Substitutions in a nanobody directed at an Acidobacteriota ATP-binding protein

The target was an ATP-binding protein from an Acidobacteriota bacterium: MDEHSRGASERTEMATVHLICGLPGAGKTTYATGLQADLNSVLFSLDRWLVTLHGRYSLATVGHEEHTRRVLACRALMWDVAAEFLRRSVDVILDDGFFFRRDRMRHVDFASTAGASARIHFVNTPIRVIRSRLRERNASLPPHNFEIDPETLTGFLGLFETPTEDEGAEMVVTCDPTQLADGRPTGSRKHDGV

The starting nanobody, numbered sequentially along its chain, was: DVQLVESGGGLVQPGGSLRLSCAASGRTLSDYIMGWFRQAPGKEREFVVAISSEGSTADAVSLEGRFTISRDNAKNTVYLQINSLRPEDTAVYYCASGREVLPLYAHKSSAYLYWGQGTLVTVSS

Here is the predicted structure of the unmutated complex.
């Protein structure tokens, strides 16, 4: 059975799907990249897939219906591939925002079907920091990022569904996306500093 | 395909209240963001409120919280409660549904796939 403890662990231990949850500009990709460095895992980034497949595009050019179709198609394919890794006891990280409770709970169910568990990582960066980051990001527009104007962010804040412990997954909370370097979960305490 | 039918519009005095209903048929609303928009004479259609399938809401700040959206998934119906009505609230009110994929655009009419025919609310002295 045993070649290496790492090999034996991969054959016998249940893999985890890591759901990266947070507002745009919260630092989800920074957090996900750091998490990947600490784990034997595969990282899937929705925005990276969209830009790679379609180029950087604007909603004014393609419209919301086409954008939605692209997002749904990317998510479906990402899950198909991710599930294959989970069945082979390799952790996956989904950098996709996971804004809605229903979508997070659906992925907990998906993980169970693949013989895996789920963990929600809530990147709870204060809103004032997010606004500053998005302003700077929109000015430079790094690879694989979409522009998000301040009015769009303001409208989103009311619809964002903060994850809770009753969603069937262990939850890790951070207010600083660089804190995952030690791998310890942060508290699930609600952040006051909107 | 989803069909949306608004009802409950009418004539109301300033300071009054009104409840609009939006009945959906064809599909359940379980994966849809629902929204209310309005269009006053001579103006562009504007966002009023939206609600997610789980009940999270966002509203236009300029409306000062006088507009409350709710949903009853068992009845496949969405409601708009309008309080402290003012003459500037006179408009045709539209119910809309869109896919619950990216809430960032819930305030944009172009993000909604299905629309009702509208119901007229008139506020007069």

All structures and outcomes here came from computational prediction, and none was measured in an experiment.

The first variant, Y to G at position 105 in CDR3, was computed to be strongly unfavorable. The tyrosine had rested against target L59, H64 and T152, and without it the nanobody could not be placed reliably. Glycine probably both removed that packing and loosened the loop.

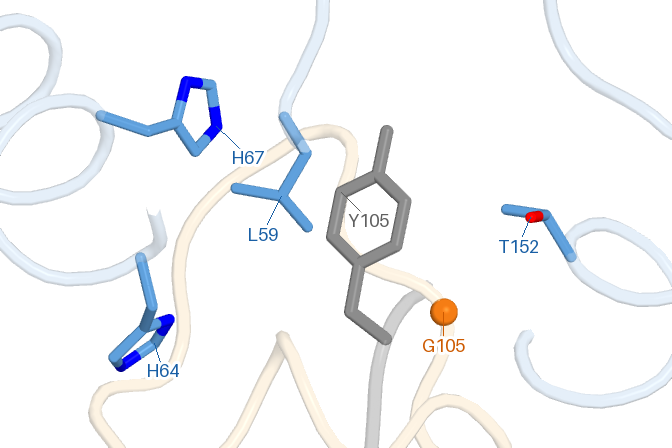
Y to G at position 105, with the old side chain gray, the new residue orange, and target L59, H64, H67 and T152 blue. Throughout, dashed lines are the polar contacts of just the one model drawn; some don't hold up in repeat predictions, and the text doesn't count them.

E to G at position 54 in CDR2 was computed to be neutral, so the starting design remained the current lead. The glutamate had lain against target R101 and E161. Glycine instead made a backbone hydrogen bond to E161, and binder L102 picked up target H64, perhaps offsetting the lost packing.

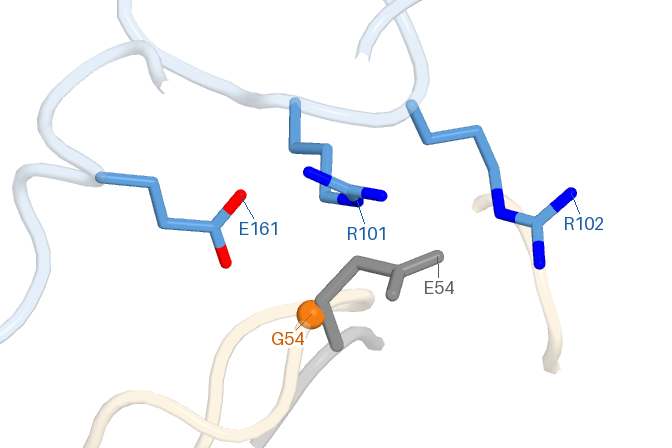
E to G at position 54, with target R101, R102 and E161.

Back in CDR3, Y to R at position 105 was computed to be unfavorable. Arginine only grazed target L59, D149 and T152, and the packing against H64 was gone. A flexible, charged side chain seemed a poor replacement for the ring, though it cost less than glycine.

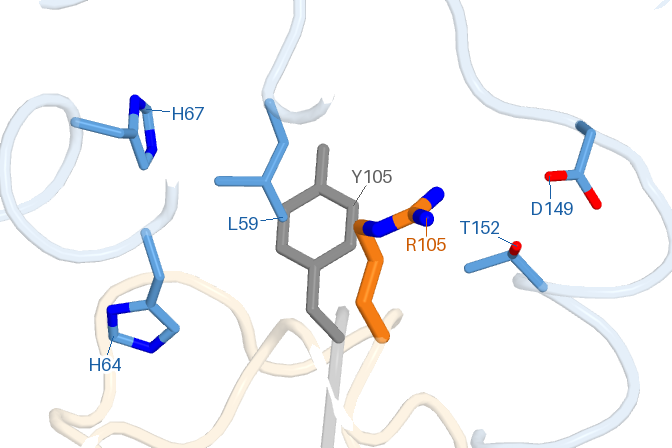
Y to R at position 105, near target L59, H64, D149 and T152.

The next variant combined S to N at position 30 in CDR1 with R to F at position 99 and Y to D at position 105 in CDR3, and was computed to be strongly unfavorable. The original residues had engaged target R102, T68 and the patch around L59, respectively. No dependable complex emerged. Losing the tyrosine was a plausible cause, but the other substitutions may have contributed.

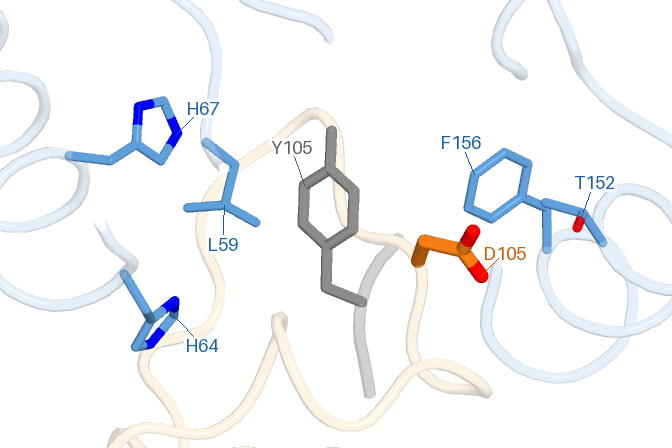
Y to D at position 105, beside target L59, H64 and T152.

A to Y at position 50, P to R at position 103 and K to L at position 108 were together computed to be highly unfavorable. Binder A50 in CDR2 had only brushed target L159, and binder K108 had no stable partner, whereas the CDR3 proline sat against target F99, F100 and F156. The binding mode became uncertain, possibly because a long, charged residue could not fit among those rings.

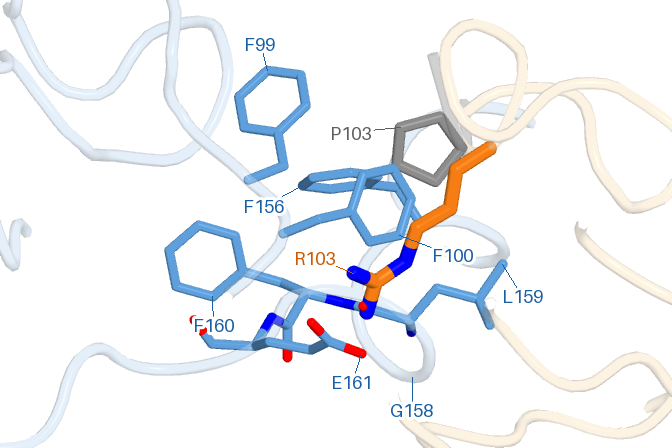
P to R at position 103, overlaid on the earlier pose with target F99, F100 and F156.

Pairing H to R at position 107 with A to S at position 111, both in CDR3, was computed to be strongly unfavorable. The histidine had contacted target T152 and the alanine target H64. With no trustworthy placement for the variant, the contacts could not explain the loss.

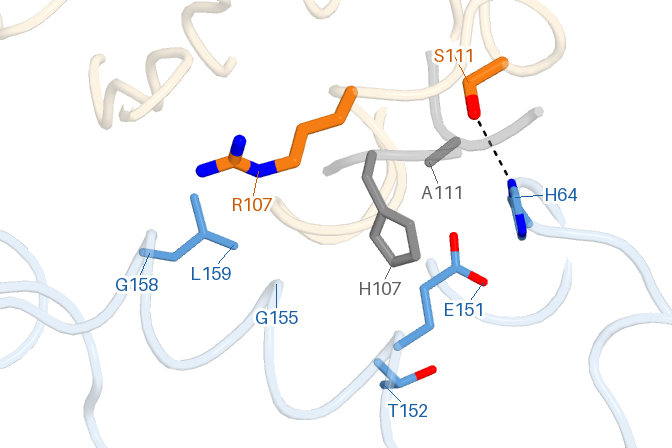
H to R at position 107 and A to S at position 111, with target H64 and T152.

At the same sites, H to A at position 107 with A to Y at position 111 was computed to be neutral and was not kept. The new alanine found no consistent partner, and the tyrosine only skimmed target H64. Neither original contact looked essential, suggesting that the previous variant suffered from what it introduced.

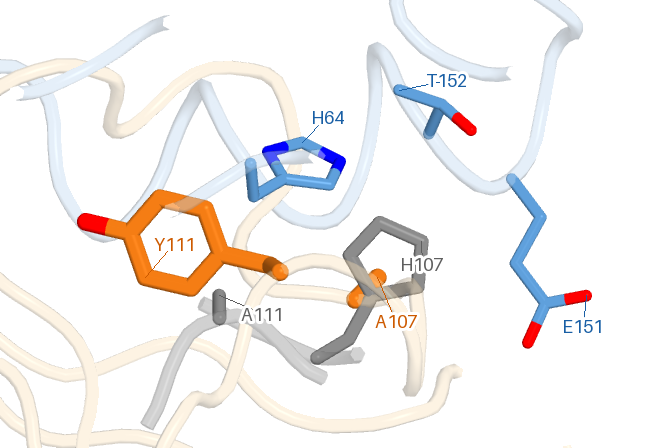
H to A at position 107 and A to Y at position 111, with target H64, E151 and T152.

S to Y at position 52 and S to Q at position 53 in CDR2, plus E to Y at position 100 in CDR3, were computed to be very unfavorable. Binder S52 and E100 had both touched target F100, with S52 also hydrogen bonding to target E161, while binder S53 grazed target R102. Three larger residues may have crowded this region, as no convincing complex was predicted.

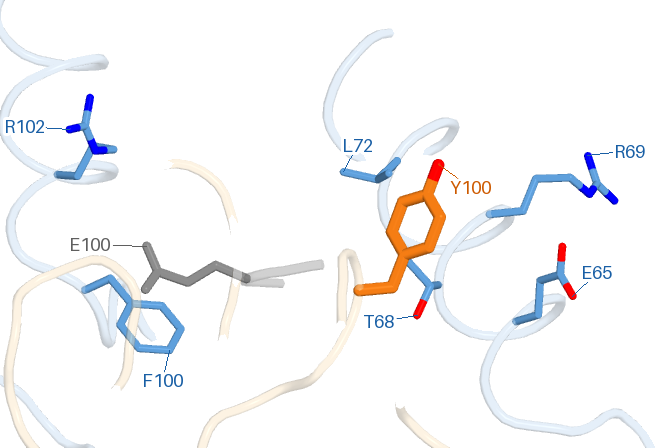
E to Y at position 100, overlaid on the earlier pose with target L72, F100 and R102.

On its own, P to W at position 103 was computed to be strongly unfavorable. The proline's fit against target F99, F100 and F156 gave way to an unresolved binding mode. Hydrophobicity was apparently insufficient here, and proline's compact shape or its restraint on the backbone probably mattered.

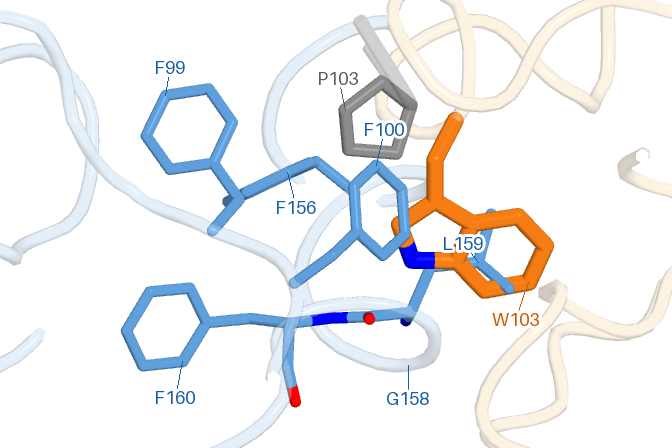
P to W at position 103, overlaid on the earlier pose with target F99, F100 and F156.

A variant carrying S to E at position 30, P to Y at position 103 and A to S at position 111 was computed to be highly unfavorable. The replaced residues had met target R102, the phenylalanine cluster and H64, and the new ones could not be located reliably. This fitted an intolerance of bulk at position 103 without isolating it.

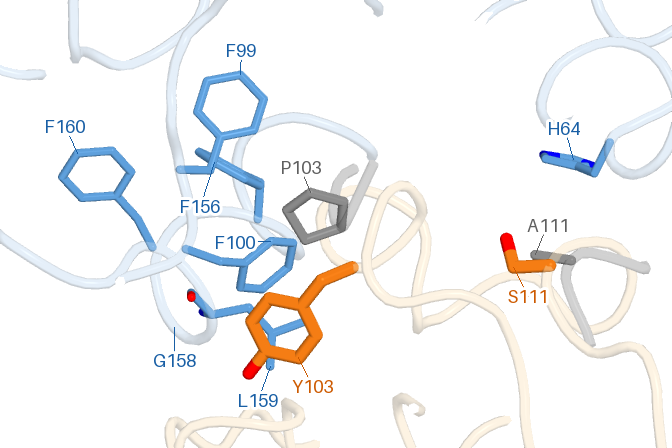
P to Y at position 103 and A to S at position 111, overlaid on the earlier pose with target H64, F99, F100 and F156.

One residue along CDR3 from the proline, L to Q at position 104 was computed to be strongly unfavorable. Leucine had nestled against target P24, T152 and F156, and the variant had no well-defined position on the target. Since glutamine is similar in size, the likely cost was putting a polar amide into a mostly nonpolar site.

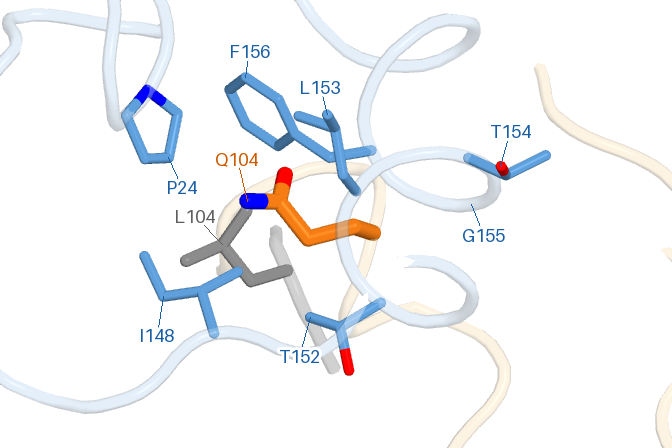
L to Q at position 104, overlaid on the earlier pose with target P24, T152 and F156.

The combination of T to M at position 57, R to M at position 99 and Y to W at position 105 was computed to be unfavorable. Both methionines preserved the earlier contacts, faint ones with target G158 and L159 from CDR2 and firmer packing with target T68 from CDR3. Tryptophan kept target L59 but lost H64 and T152, hinting that ring shape mattered at position 105.

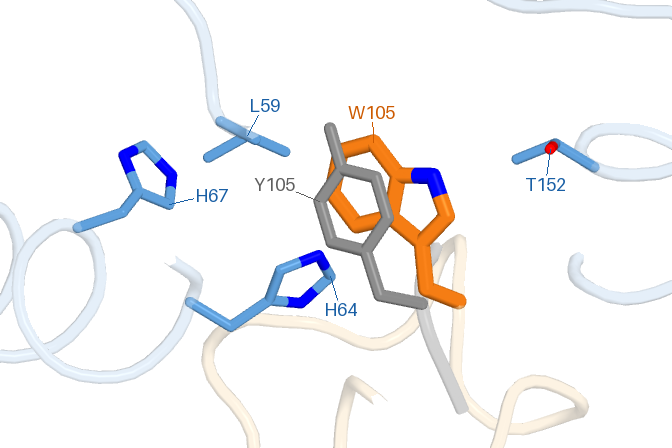
Y to W at position 105, with target L59, H64 and T152.

S to A at position 56 in CDR2, together with E to Q at position 100 in CDR3, was computed to be favorable, and this variant became the current lead. Alanine gave up the serine's packing and hydrogen bond with target E161 but stayed against L159, while binder T57 gained a backbone-to-backbone hydrogen bond with target G158. Glutamine retained the contact with target F100. Better seating of CDR2 or removal of a charge could each have helped.

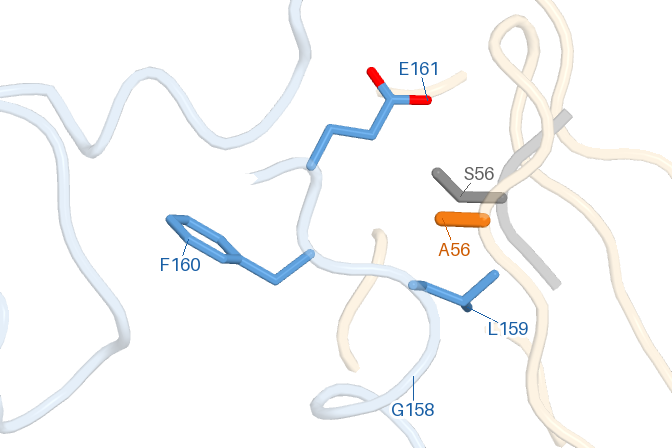
S to A at position 56, beside target G158, L159 and E161.

On that background, A to V at position 58 in CDR2 was computed to be unfavorable. Alanine had touched target L159. Valine reached G158 as well, and binder S30 gained a hydrogen bond to target R102. The added contacts did not explain the decline, though the branched side chain may have strained a close fit.

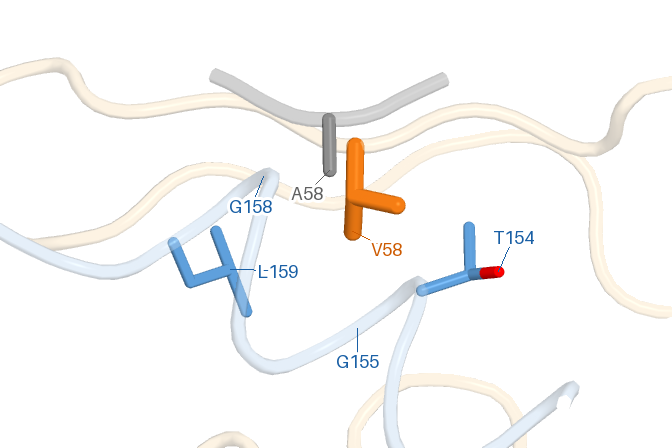
A to V at position 58, near target G155, G158 and L159.

The substitution L to W at position 104 was computed to be favorable and was added to the current lead. Leucine had been contacting target P24, I148 and F156. Tryptophan let go of I148, kept the other two, and extended to target F99, T152 and L153. Its broad indole presumably filled the hydrophobic pocket more completely, consistent with the poor showing of glutamine.

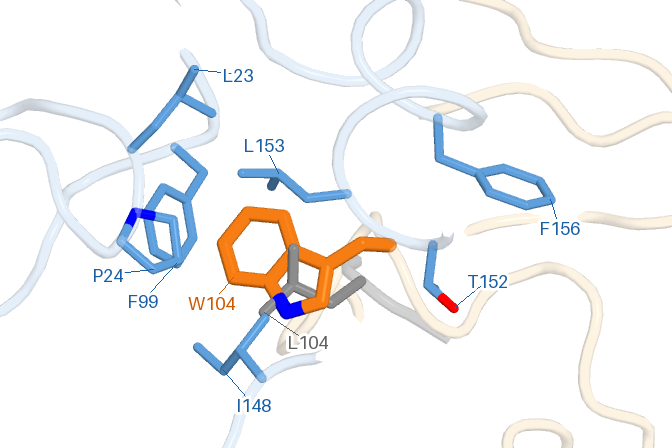
L to W at position 104, among target P24, F99, I148, T152, L153 and F156.

Next, A to G at position 58 was computed to be unfavorable. In the current lead the alanine lay against target F156 and L159, whereas glycine only brushed G155, G158 and L159. Binder A50 gained target L159, but binder A111 lost target H64. Taken with the valine result, this suggested that a methyl group suited the available space.

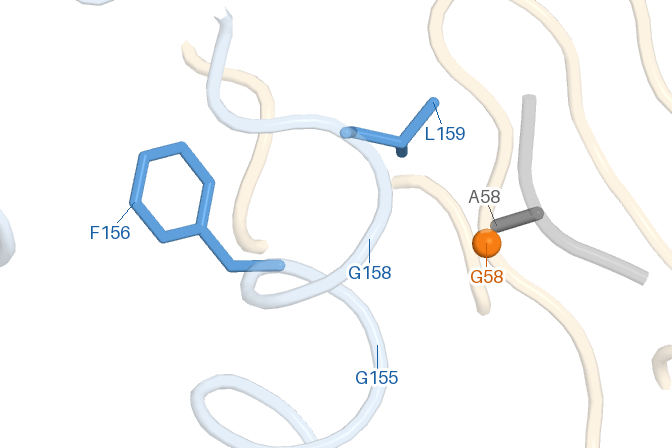
A to G at position 58, with target G155, F156, G158 and L159.

Made together, S to D at position 30, S to T at position 52 and L to T at position 113 were computed to be favorable, and all three entered the current lead. In CDR1, aspartate kept the backbone hydrogen bond to target R102 and added packing and a salt bridge with it. In CDR2, threonine preserved the contact with target F100 and the hydrogen bond to E161 while also reaching L159, which binder I33 no longer touched. Position 113 in CDR3 lost target E65. Charge pairing and the extra methyl plausibly outweighed these losses, although neither was tested alone.

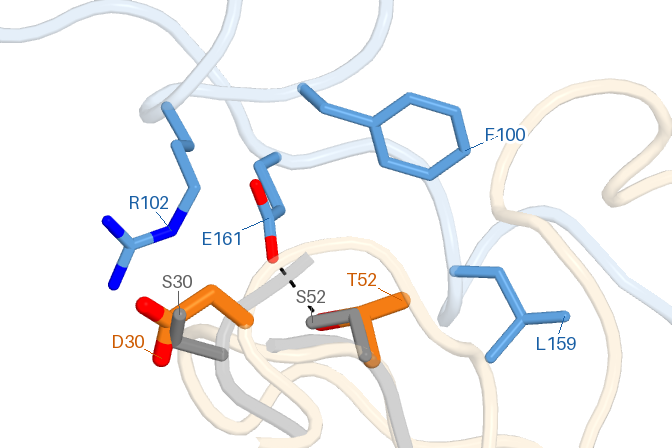
S to T at position 52 and S to D at position 30, with target F100, R102, L159 and E161.

A to D at position 56 with Y to L at position 105 was computed to be strongly unfavorable. Alanine had rested on target L159 and E161, whereas aspartate lost L159 and brought a negative charge close to E161. Leucine held target H64 but not L59. Although binder T52 gained packing against target E161, the binder lost the D30 salt bridge to target R102 and the backbone hydrogen bonds from E54 and T57 to target E161 and G158. Repulsion and the missing ring may both have contributed.

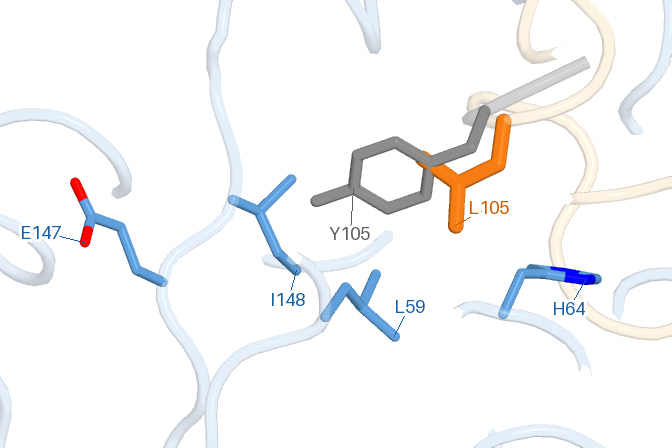
Y to L at position 105, near target L59, H64, E147 and I148.

The best design carried D30, T52, A56, Q100, W104 and T113. It was computed to be far more favorable than the start, with a confidently predicted interface.

Its sequence was: DVQLVESGGGLVQPGGSLRLSCAASGRTLDDYIMGWFRQAPGKEREFVVAITSEGATADAVSLEGRFTISRDNAKNTVYLQINSLRPEDTAVYYCASGRQVLPWYAHKSSAYTYWGQGTLVTVSS

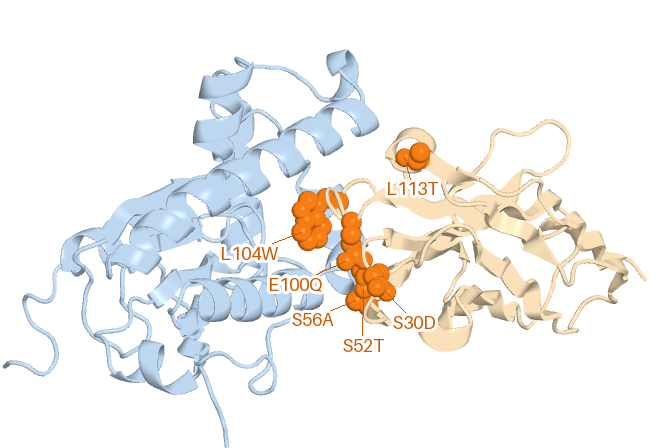
The whole final complex, with the target pale blue, the binder pale orange, and side chains that differ from the start as orange spheres.

For this target, the predictions favored an interface centered on binder positions 103 to 105. Position 103 suited a compact proline against target F99, F100 and L159. Position 104 suited a large hydrophobic residue, with tryptophan finally contacting target L23, P24, F99, L153, F156 and F160. Position 105 did best as tyrosine, against target L59 and H64.

Around that core, the predictions favored small CDR2 residues along target G158 to E161: alanine at 56 and 58, a backbone hydrogen bond from 57, and a small hydroxyl-bearing side chain at 52. An acidic residue at binder position 30 complemented target R102, and glutamine at binder position 100 lay against target F100, though the support at 30, 52, 56 and 100 came only from combined substitutions. The predictions argued against bulk at 103, a polar amide at 104, replacing the tyrosine at 105, enlarging or shrinking the alanine at 58 and, less certainly, placing a negative charge at 56 beside target E161.